Engineer: The target is a protein from Flavobacteriales annotated as an antibiotic biosynthesis monooxygenase, possibly one domain of it.

Target sequence: MIVQTPSPPYYAVIFSSVRTEVSDDYIETDDHLMNIAKDIDGFYGMESARNELGIAVSYWRDLEAIDQWRHNADHGRAKVRAREEWYAAYKIRICKVEEDRGFVK

Our starting design, a 77-residue minibinder: DEITRVNIEPEGGRFVVLGFNKDDEIVLRVYFDDDEEDPEESLRKLIRYFKKRGKSKKAIDLLIDAFFLLFYFLLNN

Folding the sequences together gives this model.
Amino acid sequence: MIVQTPSPPYYAVIFSSVRTEVSDDYIETDDHLMNIAKDIDGFYGMESARNELGIAVSYWRDLEAIDQWRHNADHGRAKVRAREEWYAAYKIRICKVEEDRGFVK
Amino acid sequence: DEITRVNIEPEGGRFVVLGFNKDDEIVLRVYFDDDEEDPEESLRKLIRYFKKRGKSKKAIDLLIDAFFLLFYFLLNN
């Protein structure tokens, strides 16, 4: 299913990446997706797909929404930490969508 | 069914993670809350959930990509 957006203009953040071979070994814990009914202002959703190259795209109302989200991590105690071992390469592009066109069977 | 695509979408003050198979059918639907103080813990919980449901490494990688874009891409600052 394709993420729905309002009519242009809006913004897309494009993340292209190549993974390393690092295995994920996170420890299992049950839990509560408790709490924190928190909406990201101006975020419309995101899509991702991958083979050898991974491409993920998030959709946003405006640059202010992107910047506000970006700075939310700075106001929290937790620093967003690079998982340097996950990616061999990546690039992020912030793009204005001036026009879109869709089709659903 | 194997997940080939992942979306994260806002819904009712939460996020929903949607996993789709090759036929564009939803085969996984999981809600999580944004935890600004520890997004790595949220990701760990989701990865654990995917593993419990028998999801492949590819599906987990798709989740990590989406999470990295959503929570970690600020590392360029």

What is the site like?

Analyst: It spans several target strands, including the stretch from Y44 to R50, with neighbouring helices and loops. The structures and outcomes we discuss are all computed, and none is measured. The starting design has no reliable placement on the target.

Engineer: Does R44K+L75Y in the binder improve recognition of the target?

Analyst: No, predicted recognition is about the same. Neither the lysine in the first helix nor the tyrosine in the tail gives the binder a settled position, so the start remains the working design.

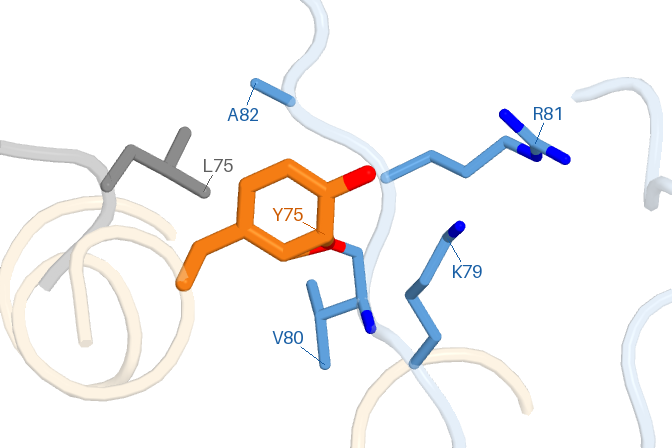
L75Y near target K79, V80, R81 and A82, with the old side chain gray, the new one orange and target residues blue. Here and below, any dashes link polar atoms that lie close in one sampled model; the text counts only contacts that most of the models share.

Engineer: Does R5T+L75W reduce the binder's affinity?

Analyst: No, predicted affinity stays much as it is. With threonine in the first strand and a larger ring in the tail, the placement is still uncertain, and we keep the start.

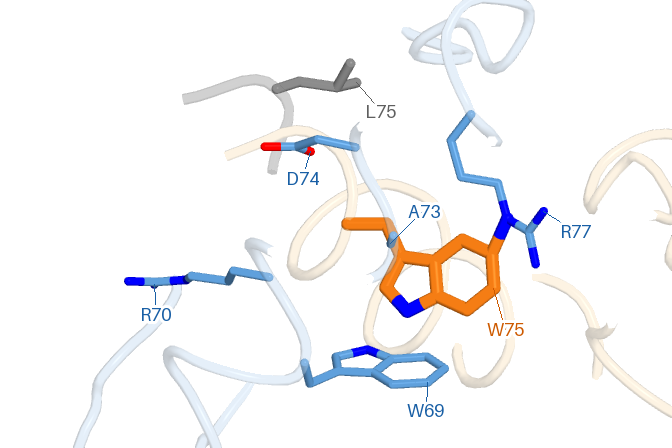
L75W near target W69, R70, A73 and R77, with the old binder laid onto the new pose.

Engineer: Is V6I+I64R harmful or helpful?

Analyst: Very helpful, by the prediction, and it becomes the working design. The binder now docks convincingly. Its I6 forms a backbone hydrogen bond with target S48, as paired strands do. In the second helix, R64 lies against target S23 and W86 and hydrogen-bonds to the S23 backbone, despite the like charge of target R19 nearby. The substitutions arrive together, so neither gets the credit alone.

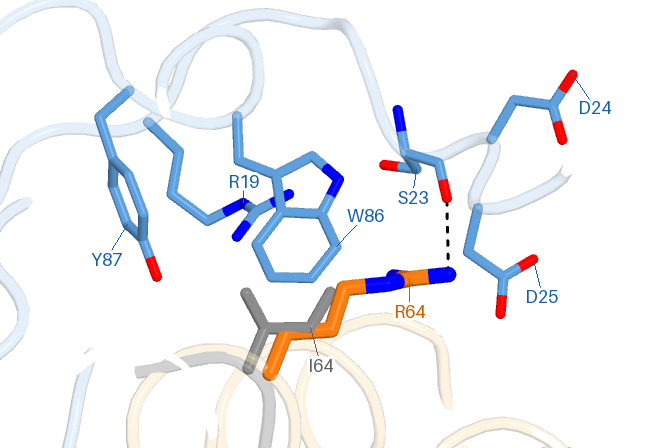
I64R with target R19, S23, D25 and W86.

Engineer: Does F20V+Y72I improve recognition?

Analyst: No, predicted recognition worsens greatly, and the docking becomes unreliable. In the working design, strand residue F20 touches target M1, and helix residue Y72 rests against target R83 and W86. Smaller, branched side chains may cover those surfaces less well.

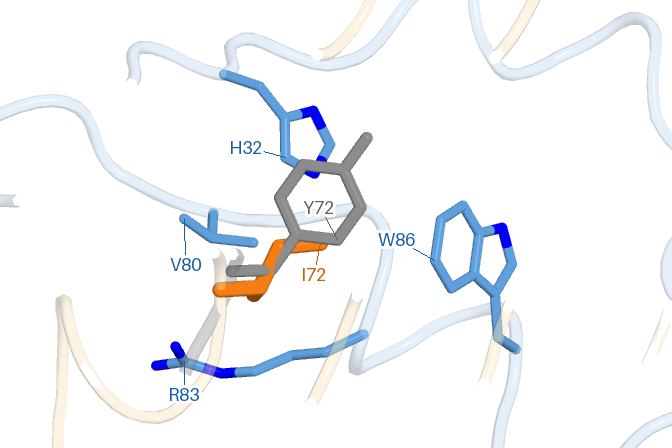
Y72I with target V80, R83 and W86.

Engineer: Does N7A+N76Y reduce affinity?

Analyst: Yes, predicted affinity falls sharply, and no dependable pose remains. Binder N7 hydrogen-bonds to the backbone of target M1 and lies against target M46 and E47, while tail residue N76 only grazes the target. Alanine has no amide for that bond, a plausible cause, though the tyrosine could also interfere.

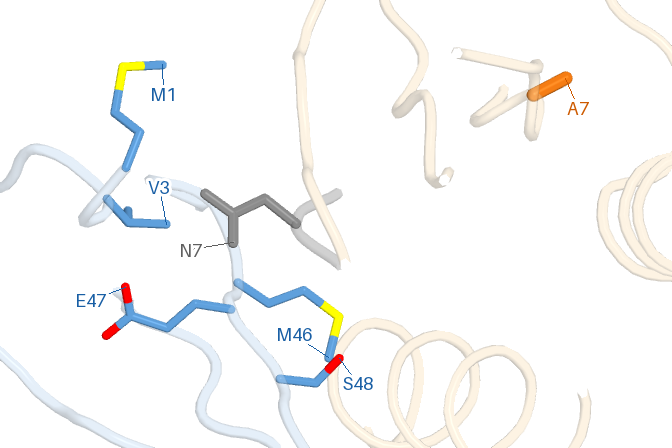
N7A with target M1, M46 and E47, the variant laid onto the earlier design's pose.

Engineer: Is K58E+F68W harmful or helpful?

Analyst: Very harmful in the model, which can no longer place the binder. Both positions lie in the second helix. K58 hydrogen-bonds to target N51 and the R50 backbone, and glutamate cannot replace it as a donor. F68 sits among target F15, R83, E84, Y87 and Y90, where tryptophan may be too large.

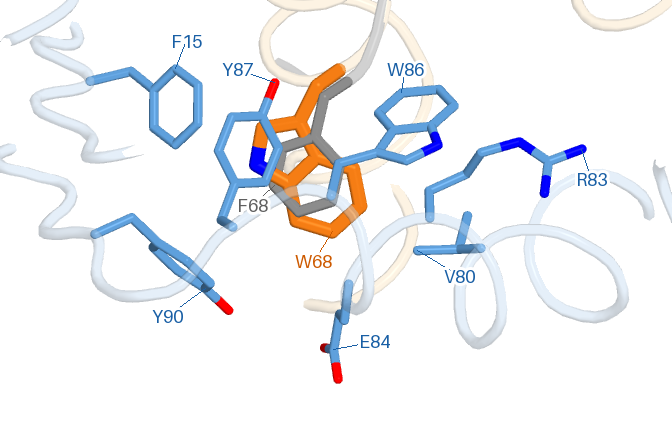
F68W with target F15, R83, E84, Y87 and Y90.

Engineer: Does L62R+L70A improve recognition?

Analyst: No, it is predicted to be far worse, with the pose again in doubt. Binder L62 lies along target S48, A49 and R50, and binder L70 covers target F43 and M46. Arginine would bring a positive charge near R50, while alanine would leave greasy surface uncovered. Either could explain the loss.

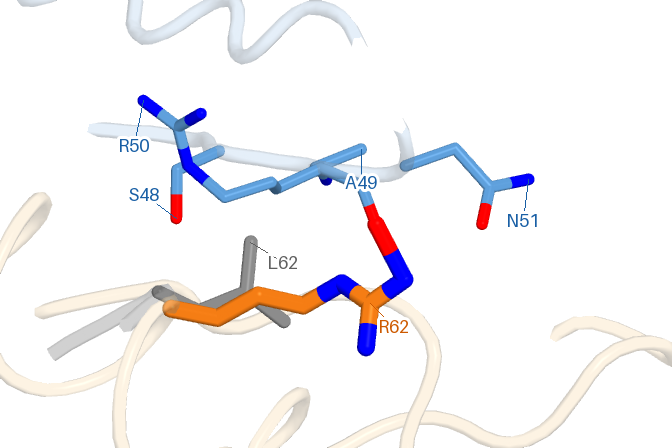
L62R with target S48, A49, R50 and N51.

Engineer: Does D34V+E40F+L62I reduce affinity?

Analyst: No, it raises predicted affinity, and this is the new working design. Loop residue V34 touches target I36, as the aspartate did. In the first helix, F40 trades a salt bridge with target R83 for close contact with it. I62 stays against target S48 and A49 and gains a backbone hydrogen bond to S48. Binder L69 and L70 also reach target V57 and W60, respectively, though other contacts lapse. Added nonpolar contact may account for the gain, but no substitution is isolated.

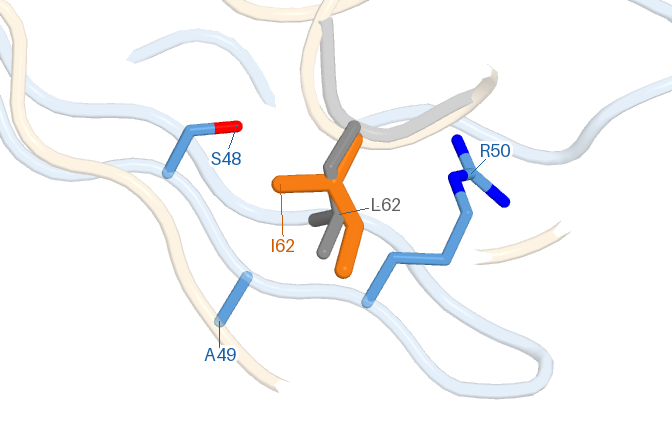
L62I with target S48, A49 and R50.

Engineer: Is I8Y+L75M harmful or helpful?

Analyst: It is predicted to be very harmful. Binder Y8 keeps the backbone pairing with target M46 but loses isoleucine's close fit against it, and neighbouring N7 loses contact with target E47. In the tail, M75 touches target A73, where leucine only brushed V80. A poorer fit along the strand may outweigh that new contact.

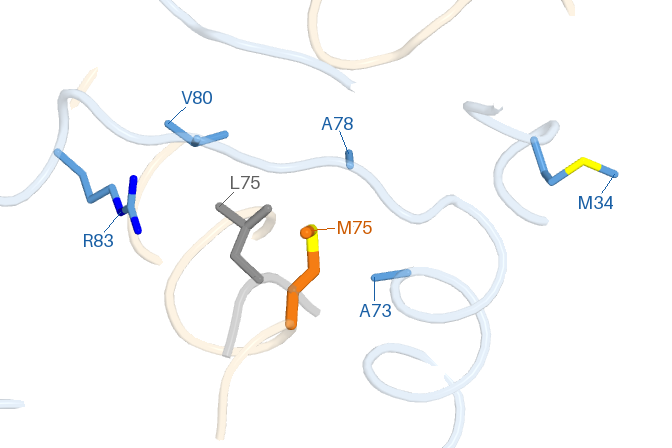
L75M with target A73, V80 and R83.

Engineer: Does L69M+F73Y+N77D improve recognition?

Analyst: No, predicted recognition worsens. Binder M69 keeps leucine's contacts and adds target V13 and S58. However, Y73 loses the phenylalanine's contacts with target V13, I66 and I94, and D77 drops the tail's hydrogen bond to target R70. A hydroxyl may suit that greasy patch poorly, and the methionine's longer reach does not rescue the combination.

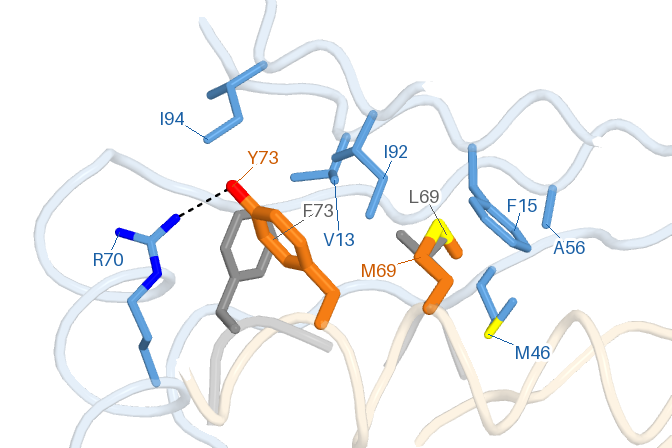
L69M+F73Y with target V13, F15, M46, R70, I92 and I94.

Engineer: Does E36V+K57Y+A66Y reduce affinity?

Analyst: Yes, predicted affinity drops steeply, and the binder has no trustworthy placement. Its loop residue E36 only skims the target. In the second helix, K57 touches target S23 and A66 sits against target M46. Tyrosine may not fit where alanine does, although the other substitutions could contribute.

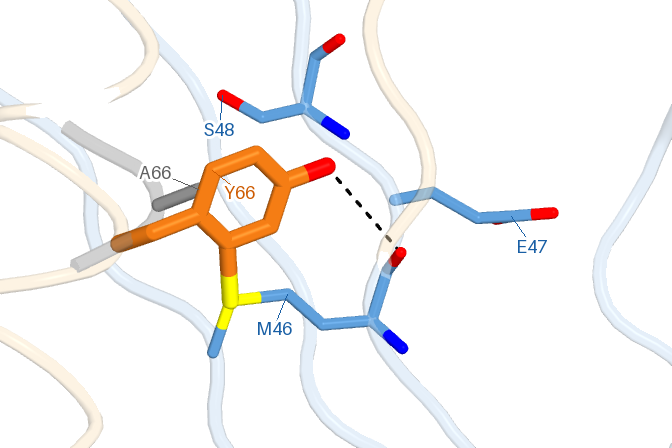
A66Y with target M46, E47 and S48.

Engineer: Is A66L+L70V harmful or helpful?

Analyst: Very harmful, the model suggests. Binder L66 touches target S48 as well as M46, but binder I62 loses its hydrogen bond to S48. The shorter V70 gives up target F43 and W60 and the backbone bond to W69. Enlarging position 66 and shrinking position 70 have each featured in an earlier loss, so I suspect size matters at both, though neither changes alone.

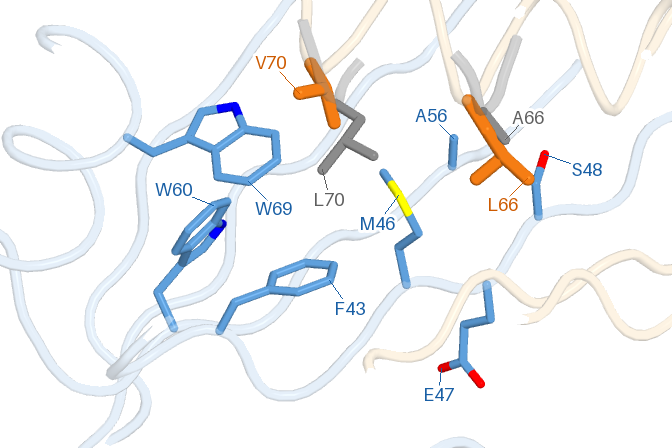
A66L+L70V with target F43, M46, S48, W60 and W69.

Engineer: Does E37D+F73L improve recognition?

Analyst: No, predicted recognition is essentially unaffected, and the working design stands. Binder D37 gains a hydrogen bond to target H75. L73 keeps target V13 and I66, loses I92 and I94, and picks up W60 and a backbone bond to R70. Position 73 seems to tolerate another purely nonpolar side chain.

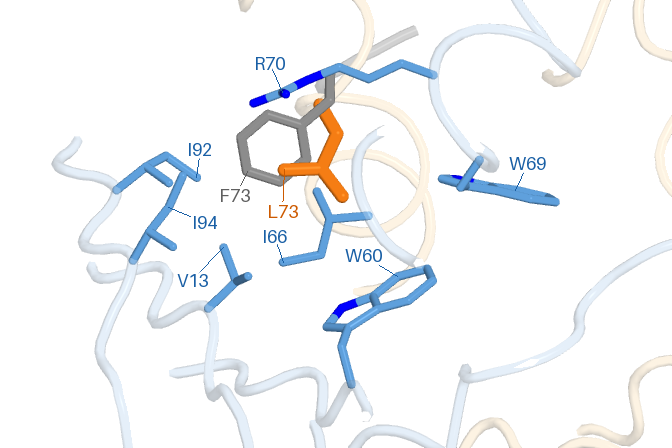
F73L with target V13, W60, I66, R70, I92 and I94.

Engineer: Does F40S+R44K+R64I reduce affinity?

Analyst: No, predicted affinity barely moves, so nothing is carried forward. Binder S40 loses target R83, and K44 swaps contact with target I27 for a hydrogen bond to the T29 backbone. I64 keeps target W86 and gives up the bonds to S23 and D25, but it also removes the like charge near R19. These changes may cancel. Although R64 arrives with the large gain in round three, it appears dispensable in this setting.

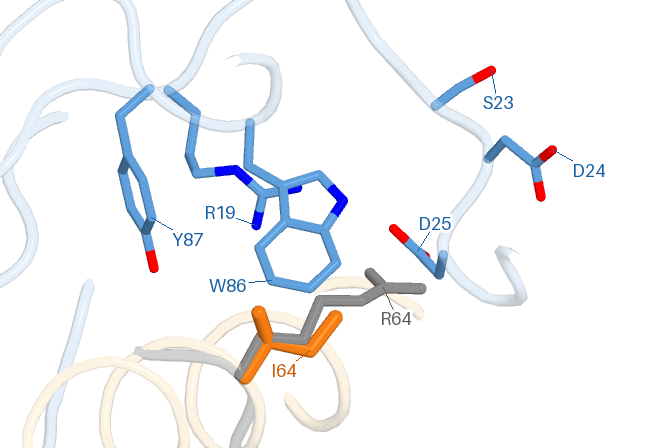
R64I with target R19, S23, D25 and W86.

Engineer: Is I6N+F40W harmful or helpful?

Analyst: Very harmful in the prediction, and the docking loses its certainty. Binder I6 pairs with target S48 through the backbone. Asparagine favors strands less than isoleucine does, so it may loosen that pairing. Tryptophan could also be too bulky where F40 meets target R83.

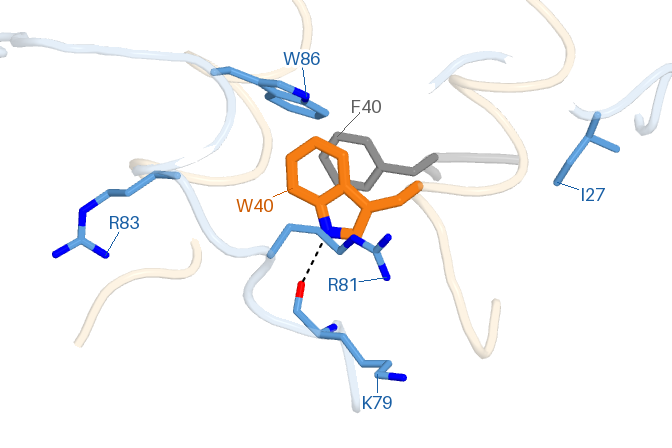
F40W with target I27, R81, R83 and W86.

Engineer: Does F71W+Y72L improve recognition?

Analyst: No, predicted recognition worsens. Late in the second helix, W71 keeps target W69 but loses I36, and L72 touches target V80 where tyrosine reached Y90. Both rounds that remove the ring at position 72 fare worse, hinting that it is useful, though each includes another substitution.

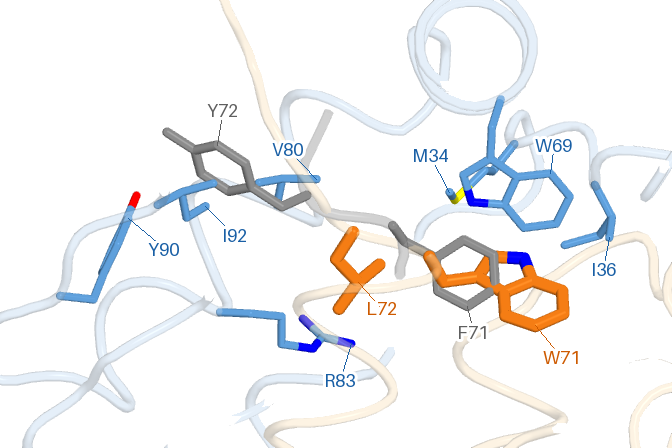
F71W+Y72L with target I36, W69, V80 and Y90.

Engineer: Does D38S+L74P reduce affinity?

Analyst: No, it raises predicted affinity and becomes the working design. Loop residue S38 touches target H32, where aspartate had no lasting partner, and binder D35 gains target K38. P74 keeps target R70 but loses I36 and W69. Proline may help terminate the second helix, but the contacts do not clearly explain the gain.

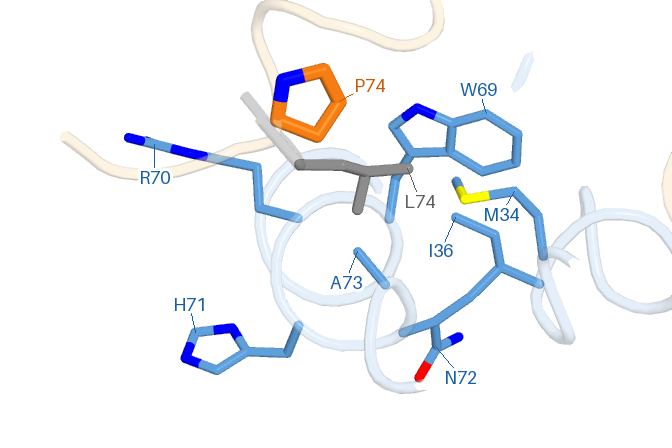
L74P with target I36, W69 and R70.

Engineer: Is D61E+L69T harmful or helpful?

Analyst: Harmful, going by the prediction. Binder E61 loses aspartate's salt bridge with target R19 and approaches the like charge of target D24. Binder D65 loses its bridge to R19 too. T69 keeps target F15 and A56 but no longer reaches M46 or V57. Both charge pairing and nonpolar coverage appear to suffer.

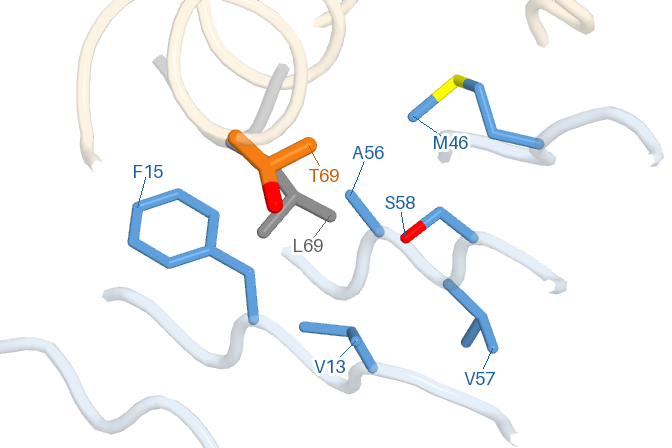
L69T with target F15, M46, A56 and V57.

Engineer: Which design is best overall?

Analyst: The one from round seventeen, carrying V6I+D34V+D38S+E40F+L62I+I64R+L74P. It is predicted to be far better than the start, and its modelled interface is well defined.

Final sequence: DEITRINIEPEGGRFVVLGFNKDDEIVLRVYFDVDEESPFESLRKLIRYFKKRGKSKKAIDILRDAFFLLFYFPLNN

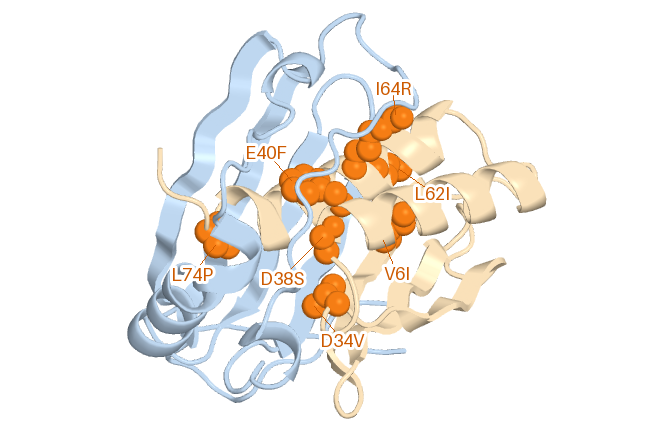
The final complex, with the target pale blue, the binder pale orange and side chains that differ from the start as orange spheres.

Engineer: What does this target want from a binder?

Analyst: The predictions favor a paired strand alongside a closely fitted helix, though individual preferences are inferred from combined substitutions. On the strand, binder I6 and I8 bond to the backbones of target S48 and M46, and N7 offers an amide to target M1. Branched nonpolar side chains appear to suit positions 6 and 8.

On the helix, the predictions favor isoleucine at 62, a small alanine at 66, and leucines at 69 and 70, all meeting the target surface around F15, F43, M46 and S48. They also favor phenylalanine at 68 and 71, tyrosine at 72, and phenylalanine or leucine at 73. At the polar end, binder D61 and D65 pair with target R19, D65 also pairs with R50, and binder K58 bonds to target N51. Positions 40 and 64 seem more forgiving.

The changes to avoid are those seen in designs predicted to be weaker: added bulk at 8, 66, 68 or 71, shorter side chains at 69 or 70, polar groups at 6, 62 or 73, removal of the ring at 72, and disruption of the polar contacts at 7, 58 and 61.